The site considered here poses a problem of mixed chemistry. Its helices, strands and loops carry many lysines and arginines, interspersed with acidic, aromatic and aliphatic side chains, so a binder must bury nonpolar surface without stranding charges away from water. The target is an eL8/eL30/eS12/Gadd45 domain-containing protein from a Thermotogota bacterium, and the binder is a nanobody (VHH). Nothing here is measured: all structures and effects on binding are computational predictions.

Target sequence: MKMCGKTERFLGLLGLAKRAGKVVWGKDRLKKAIRSRRLRLLLLSSDIGETVERDLIYKAGRRKIYCVRLCGVTKEDLGQALGSPGGISAVGITDRKLAEKIMNVLPRGDEIGA

Starting nanobody: QVQLQESGGGLVQAGGSLRLSCAASGSDLSDNNWGWYRQAPGKQREFVAISGIFGGLLAGSVKGRFTISRDNAKNTVYLQMNSLEPEDTAVYYCNVQTIYGGYWGQGTQVTVSA

The predicted pose of the binder on its target:
């Protein structure tokens, strides 16, 4: 079992960010937010599909948006936190201060390219 | 092919300072996000510092003691570590995120003795 720490704090903070209107998810909305550089942080679920992950990393990289693959936080976990029962592969954070707080409580597992 | 090489690690007494360097070869990465992560024995890798976003983001545990900077002409990022504590003992890794994914160095050992 992989030790990921701080999962409850992260999910709580993510829920707060959603209520503040600072979270974007959904394929088309994420693409639009990346292209317009509204995202300050892109979070990828621990079980994100390889093709989807590669596409998002490419798009975010062209805009210098930092990406993190979450440790122990699945599509189902993100969906529950954001009220989307279909699961969520990726979440964008649009507010700098919230993105900074999230980075400091992230479950360990930011292994883009490991 | 992108390659990263960390240097500057070593043994230091508590209260001391070290400066880590991470030099990239194989491509100019000055426009990319660079980061420092660390992994202590028996723990997961944790975030330390990221250059290029939020004006240089530092983990809360090192804020005020560590500084991240970069020299684009040398394709190099630095981590200045002051007021070192035994809890800072870890292997320190640098990484860079590109449109093709993330790249990681092999790590440099930092050991802080009481």
């Amino acid at each position: 079992m992989k030790m990921c720490g701080k999962t409850e704090r992260f999910l709580g903070l993510l829920g707060l960010a959603k209520r503040a209107g600072k979270v974007v998810w959904g394929k088309d909305r994420l693409k639009k937010a990346i292209r317009s550089r509204r995202l300050r942080l892109l979070l990828l679920s621990s079980d994100i599909g390889e093709t989807v992950e590669r596409d998002l990393i490419y798009k975010a990289g062209r805009r210098k948006i930092y990406c993190v693959r979450l440790c122990g936080v699945t599509k189902e976990d993100l969906g529950q936190a954001l009220g989307s029962p279909g699961g969520i592969s990726a979440v964008g954070i649009t507010d700098r201060k919230l993105a900074e707080k999230i980075m400091n409580v992230l479950p360990r597992g930011d292994e883009i390219g490991a | 092919q992108v390659q990263l090489q960390e240097s500057g690690g070593g043994l230091v007494q508590a209260g001391g300072s070290l400066r880590l360097s991470c030099a990239a070869s194989g491509s100019d990465l000055s426009d990319n996000n660079w980061g420092w992560y660390r992994q202590a024995p028996g723990k997961q890798r944790e975030f330390v510092a990221i250059s290029g976003i939020f004006g240089g983001l530092l983990a809360g545990s090192v804020k005020g003691r560590f500084t991240i900077s970069r020299d684009n002409a040398k394709n190099t990022v630095y981590l200045q570590m002051n007021s070192l504590e035994p809890e800072d003992t870890a292997v320190y890794y640098c990484n860079v995120q590109t449109i093709y994914g993330g790249y990681w160095g092999q790590g440099t050992q930092v050991t802080v003795s009481a």

Both chains are numbered sequentially, without an antibody numbering scheme. In the starting model, binder N33, Y37, I50, I53 and Q97 gather around target Y66. In CDR2, F54 lies against target R40, R96, A99 and E100, and L57 against target E100 and M103. In CDR3, I99 meets target Y58, G61 and R62, while framework W104 covers the target's C-terminal tail. Each mutant is compared with the parent, the best design up to that point. Its mutations are made together, so their individual effects can only be inferred.

## Mutant 1: positions 33 and 58

With N33D+L58Y, predicted binding is weaker. In CDR1, N33 hydrogen-bonds to the backbone of target K64, whereas D33 bonds to target Y66 and the nanobody sits differently. Aspartate lacks the amide hydrogens of asparagine, which may explain the exchange. Position 58 stays peripheral, grazing target E100 instead of N104.

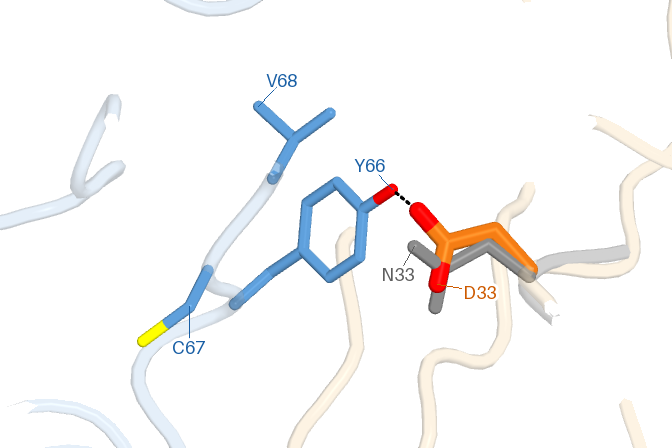
N33D near target Y66, C67 and V68, with the parent overlaid on the new pose; the old side chain is gray, the new one orange and the target's residues blue. These views use one predicted model apiece and draw its polar contacts as dashes; the description keeps to bonds found in a majority of the models.

## Mutant 2: positions 50, 54 and 98

I50N+F54N+T98R is predicted to be deleterious. N54 keeps the backbone hydrogen bond to target R96 but loses all of the phenyl ring's packing, probably because a small amide cannot cover the long arginine side chains. N50 still meets target Y66, and R98 makes only glancing contact. The pose shifts, drawing binder I53 from target Y66 to R37.

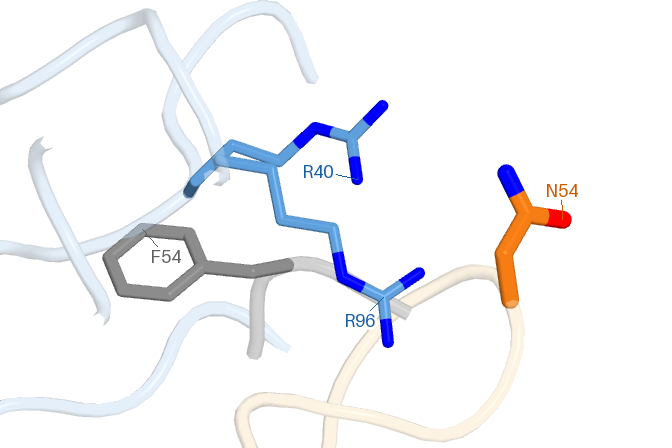
F54N beside target R40 and R96, with the parent overlaid on the new pose.

## Mutant 3: positions 31 and 58

D31Y+L58D greatly reduces predicted binding. In the parent, D31 rests against target K64 and L58 just brushes target N104. The mutant has no reliable pose, so its contacts cannot be interpreted. Removing an acid from beside a lysine, and adding one in the region of target E100, may both be unfavorable.

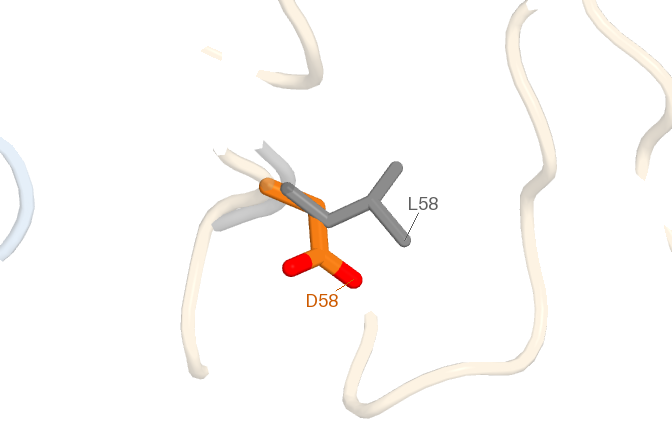
L58D placed on the parent's pose, with no target residue near enough to be drawn.

## Mutant 4: positions 31, 98 and 102

D31E+T98S+G102P is expected to hurt. Glutamate preserves the charge at 31 but only skims target K64, suggesting that length matters too. S98 remains marginal, and P102 gains packing against target I112. That gain comes with losses in CDR2, where I53 leaves target Y66 and F54 no longer packs against target R96 or E100.

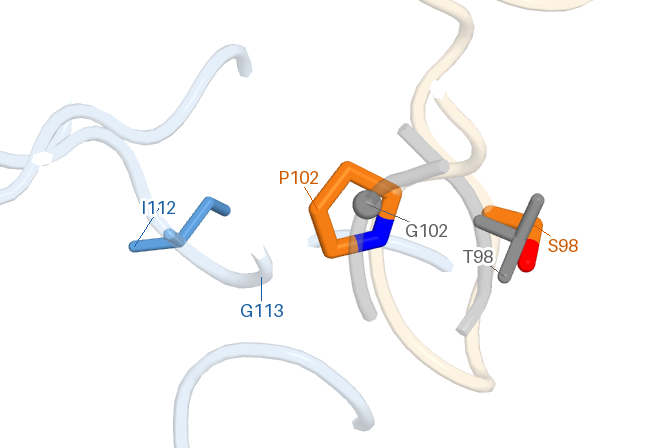
G102P and T98S, shown with target I112 and G113.

## Mutant 5: positions 57 and 102

Predicted binding is much weaker for L57F+G102E. The parent's L57 fits against the helix bearing target E100 and M103. In the mutant the nanobody docks differently, with F57 on target L11 and E102 in a salt bridge with target R9. These new contacts replace an existing fit, and either the larger ring or the added charge could be responsible.

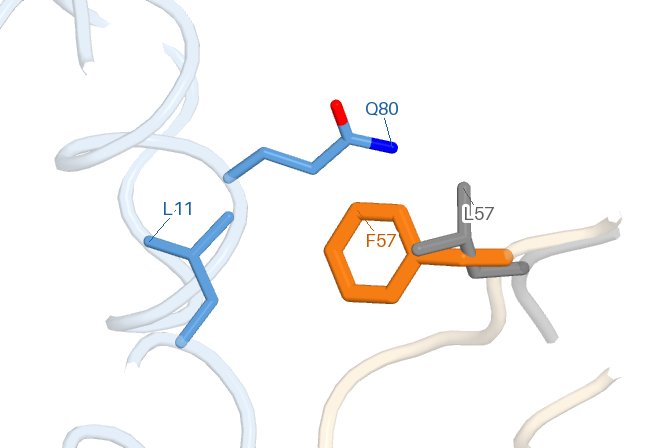
L57F near target L11 and Q80, with the parent overlaid on the new pose.

## Mutant 6: positions 53, 54 and 95

With I53D+F54W+N95Y, predicted binding is stronger. D53 gives up isoleucine's contact with target Y66 for a salt bridge with target K64, and W54 lies against target R40 and R96. In CDR3, where N95 hardly reaches target Y66, Y95 packs against it and E111 and hydrogen-bonds to the backbone of target I112, a partner that binder W104 loses.

An acid facing a basic patch and a ring filling the space beside a tyrosine are both plausible gains, although neither is isolated. All three mutations are carried forward in the new parent.

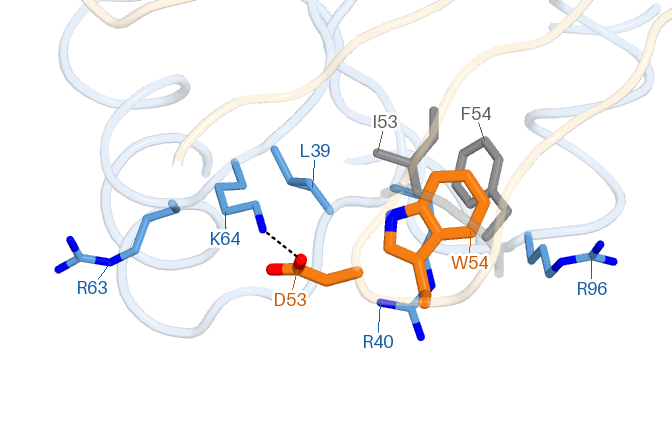
F54W and I53D among target L39, R40, R63, K64 and R96, with the previous parent overlaid on the new pose.

## Mutant 7: positions 56, 95 and 101

G56R+Y95F+G101M is predicted to be strongly deleterious. F95 still packs against target Y66 but, lacking the hydroxyl, loses the hydrogen bond to the target I112 backbone. R56 retains glycine's backbone bond to target R96 while bringing a positive charge toward it, and M101 adds almost no contact. The missing hydroxyl and charge repulsion are both candidate causes.

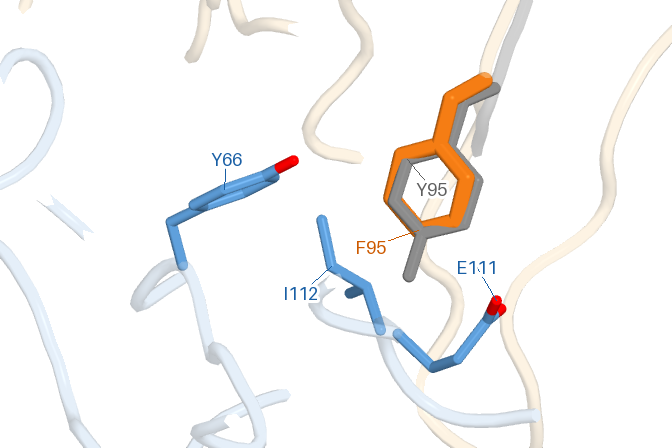
Y95F with target Y66, E111 and I112.

## Mutant 8: positions 30, 58 and 59

Predicted binding is reduced by S30E+L58G+A59P. E30 keeps the backbone bond to target K64 without forming a salt bridge, G58 gains a backbone bond to target E100, and P59 remains at the edge of target N104. Binder N33 and D53 lose their polar links to target K64, and G60 its bond to target N104. Adjacent glycine and proline may reshape the end of CDR2.

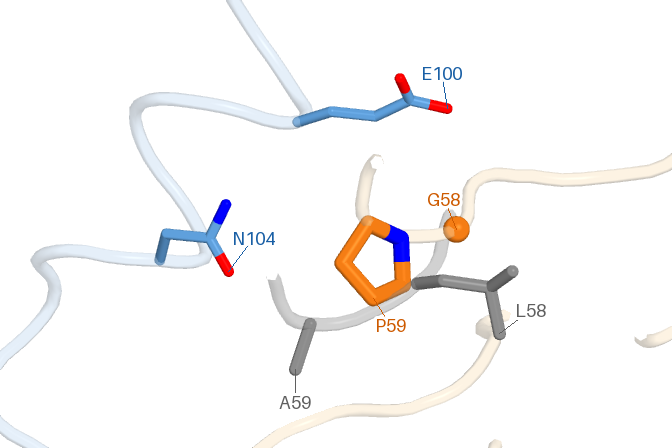
L58G and A59P beside target E100 and N104.

## Mutant 9: positions 53, 101 and 103

D53R+G101D+Y103F is expected to hurt severely. No dependable pose emerges. In the parent, G101 and Y103 are marginal to the interface, whereas D53 pairs with target K64. The charge reversal is therefore the likeliest cause, since it would put arginine near target R37, R63 and K64.

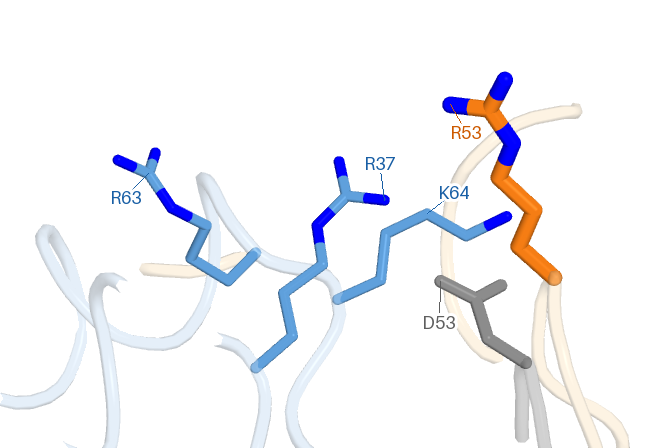
D53R placed on the parent's pose, near target R37, R63 and K64.

## Mutant 10: positions 50, 57 and 95

For I50L+L57Y+Y95R, predicted binding is far weaker. Y57 keeps leucine's contacts and adds packing and a hydrogen bond at target R96. However, L50 retains only target Y66, where isoleucine also reaches M103. R95 packs against target I112 but loses the hydrogen bond there, along with target Y66 and E111. Losses at the center apparently outweigh the additions at 57.

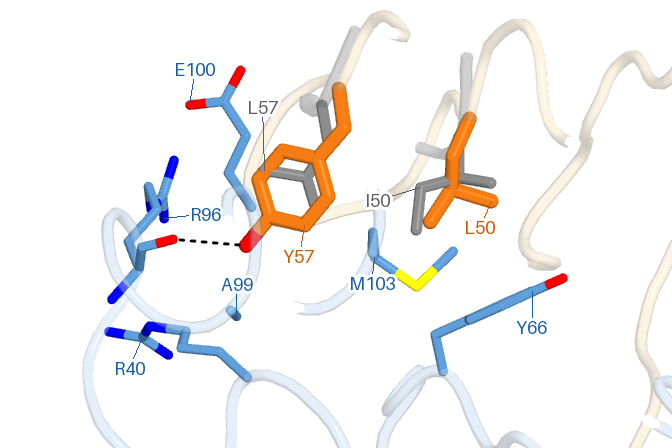
L57Y and I50L with target R40, Y66, R96, A99, E100 and M103.

## Mutant 11: positions 32, 54 and 102

N32L+W54Y+G102P sharply reduces predicted binding. L32 loses asparagine's light touch on target K64, and Y54 meets target R40 but no longer R96. Proline has no backbone NH and restricts the loop, which may be why P102 loses glycine's main-chain bond to target A114. Hydrogen bonds from binder N33 and G60 also disappear.

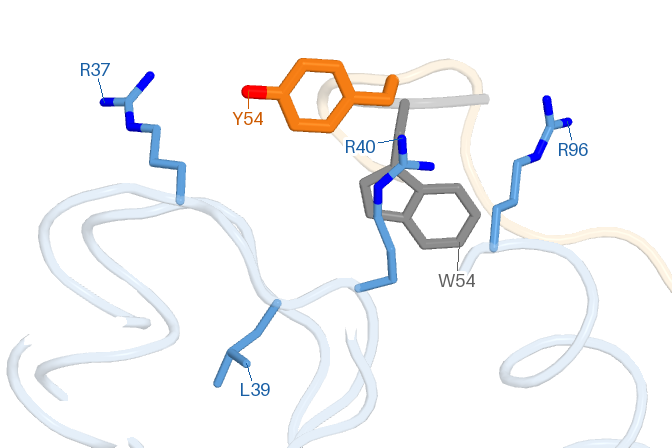
W54Y with target R37, L39, R40 and R96.

## Mutant 12: positions 50, 58 and 102

I50V+L58Y+G102T is predicted to be highly deleterious. The shorter V50 keeps target Y66 but loses M103, T102 forfeits the backbone bond to target A114, and Y58 gains one to target N104. Binder Y95 also replaces Y37 as the hydrogen-bond partner of target Y66, releasing target I112. Small changes thus seem able to rearrange the central polar network.

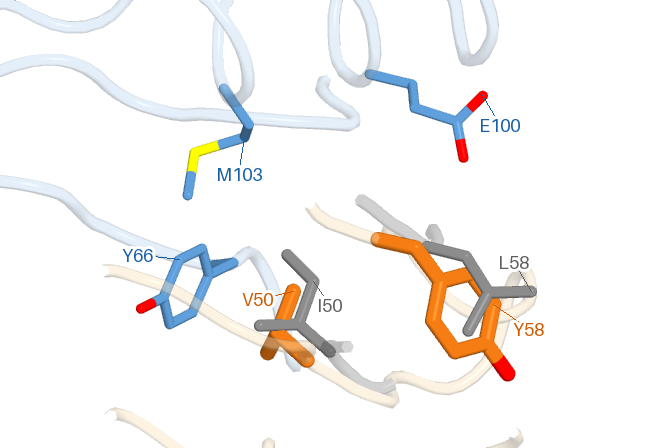
L58Y and I50V with target Y66, E100 and M103.

## Mutant 13: positions 31, 33 and 99

With D31I+N33D+I99L, predicted binding falls steeply. The pose changes, and D33 again bonds to target Y66 instead of the K64 backbone. Neither I31 nor L99 holds a stable contact, although the parent's I99 packs against target Y58, G61 and R62. Isoleucine's branching may suit that helix, but the loss could equally follow from the altered pose.

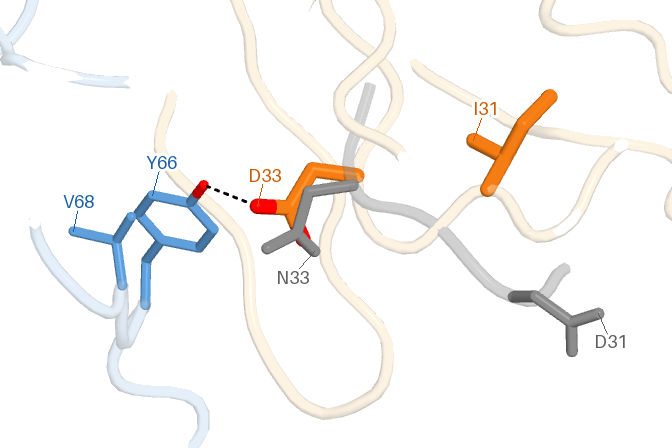
N33D and D31I, shown with target Y66 and V68 and the parent overlaid on the new pose.

## Mutant 14: positions 33, 54 and 102

N33D+W54F+G102S weakens predicted binding. F54 lands on target I57 and G61, away from the arginines that tryptophan covers, and S102 makes main-chain bonds to target D110 and I112 instead of A114. D33 once more bonds to target Y66. Every mutant containing N33D docks differently, which implicates that mutation and makes this a poor test of phenylalanine.

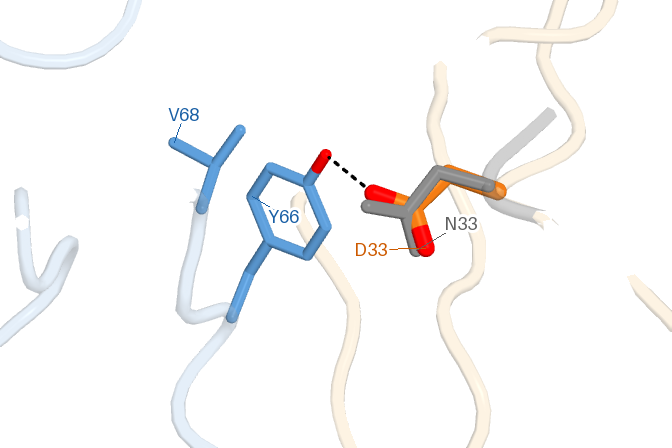
N33D near target Y66 and V68, with the parent overlaid on the new pose.

## Mutant 15: positions 50, 53 and 56

I50S+D53S+G56Y is expected to hurt. S50 touches target Y66 but not M103, and S53 loses the salt bridge and all steady contact. In a changed pose, Y56 lies on target K64, whereas G56 bonds through its backbone to target R96. Two small polar side chains presumably supply too little of the surface and charge that position CDR2.

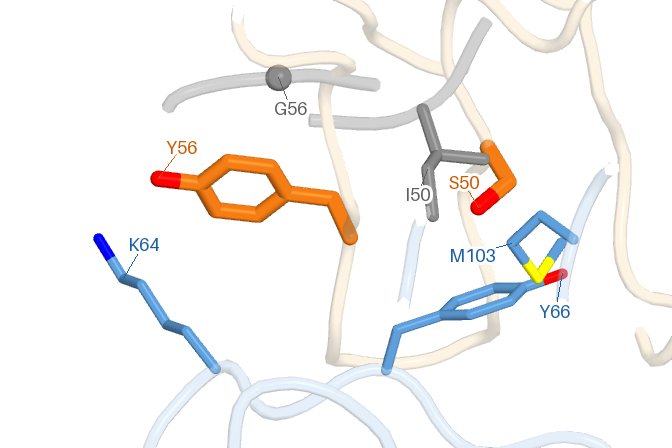
I50S and G56Y with target K64, Y66 and M103, the parent overlaid on the new pose.

## Mutant 16: positions 58 and 59

Predicted binding is weaker with L58H+A59W. W59 packs against target M103 and N104, a larger footprint than alanine's, but H58 loses even leucine's faint contacts and binder L57 comes away from target A99. The contacts do not clearly explain the result, though the added bulk may disturb its neighbors.

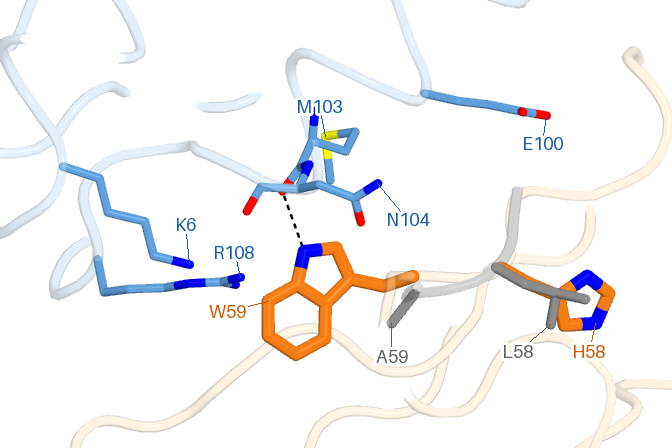
A59W and L58H with target K6, E100, M103, N104 and R108.

## Mutant 17: positions 51 and 54

With S51D+W54F, predicted binding is improved. D51 only grazes target K64, where serine has no steady contact, so any benefit may be longer-range attraction to the basic surface. F54 packs against target R40 and exchanges tryptophan's packing on R96 for a backbone bond to it. Binder D31 gains target R62, and I99 gains packing and a backbone bond at target R54, while S30, N33 and D53 lose their polar links to target K64. The interface seems to resettle as a whole, and both mutations are kept.

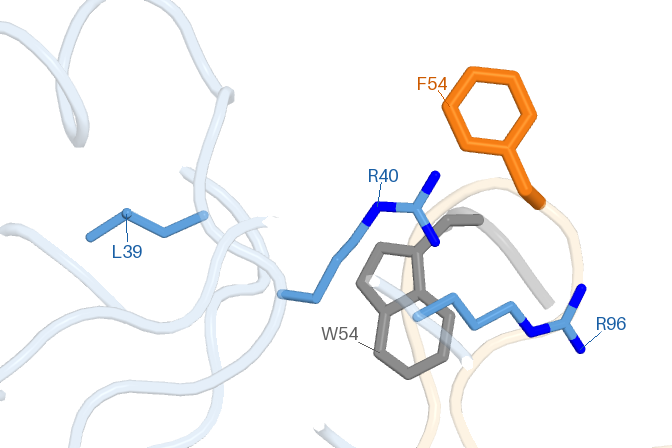
W54F with target L39, R40 and R96.

## The resulting design

Mutant 17 is the best design overall, with a confidently modelled interface and much stronger predicted binding than the starting nanobody. Because position 54 returns to phenylalanine, its net mutations are S51D+I53D+N95Y.

Final nanobody: QVQLQESGGGLVQAGGSLRLSCAASGSDLSDNNWGWYRQAPGKQREFVAIDGDFGGLLAGSVKGRFTISRDNAKNTVYLQMNSLEPEDTAVYYCYVQTIYGGYWGQGTQVTVSA

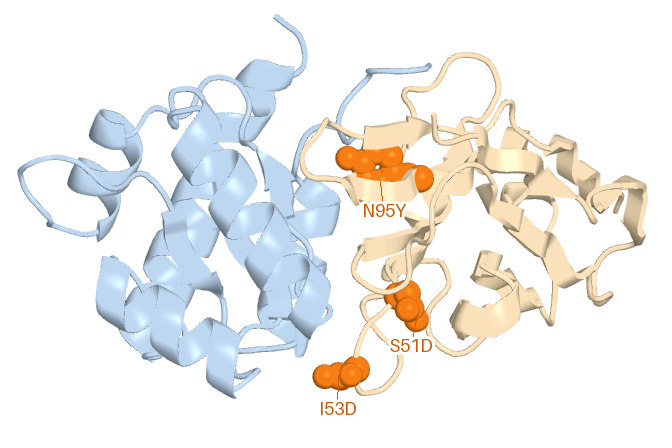
The final complex, with the target pale blue, the binder pale orange and the side chains that differ from the start as orange spheres.

The predictions favor a binder that encloses target Y66. It is served by isoleucine at binder position 50, tyrosines at 37 and 95, and amides at 33 and 97, which also hydrogen-bond to the backbone of target I65 and C67. On one flank, phenylalanine or tryptophan at 54 meets target R40, with L57 against target A99 and E100 and F47 on target M103. On the other, I99 rests on target R54, I57 and Y58, and W104 on the target's tail.

Around this core, the predictions favor short acidic side chains facing basic ones: binder D31 pairs with target R62, D53 with target R37, and D51 lies near target K64. Acid is not favored everywhere, since aspartate at 33 consistently accompanies a different pose and weaker predicted binding. Other changes to avoid are arginine at 53, 56 or 95, and replacement of I50, L57, L58 or G102. Every mutant containing one of these is predicted to bind more weakly, although none tests such a change alone.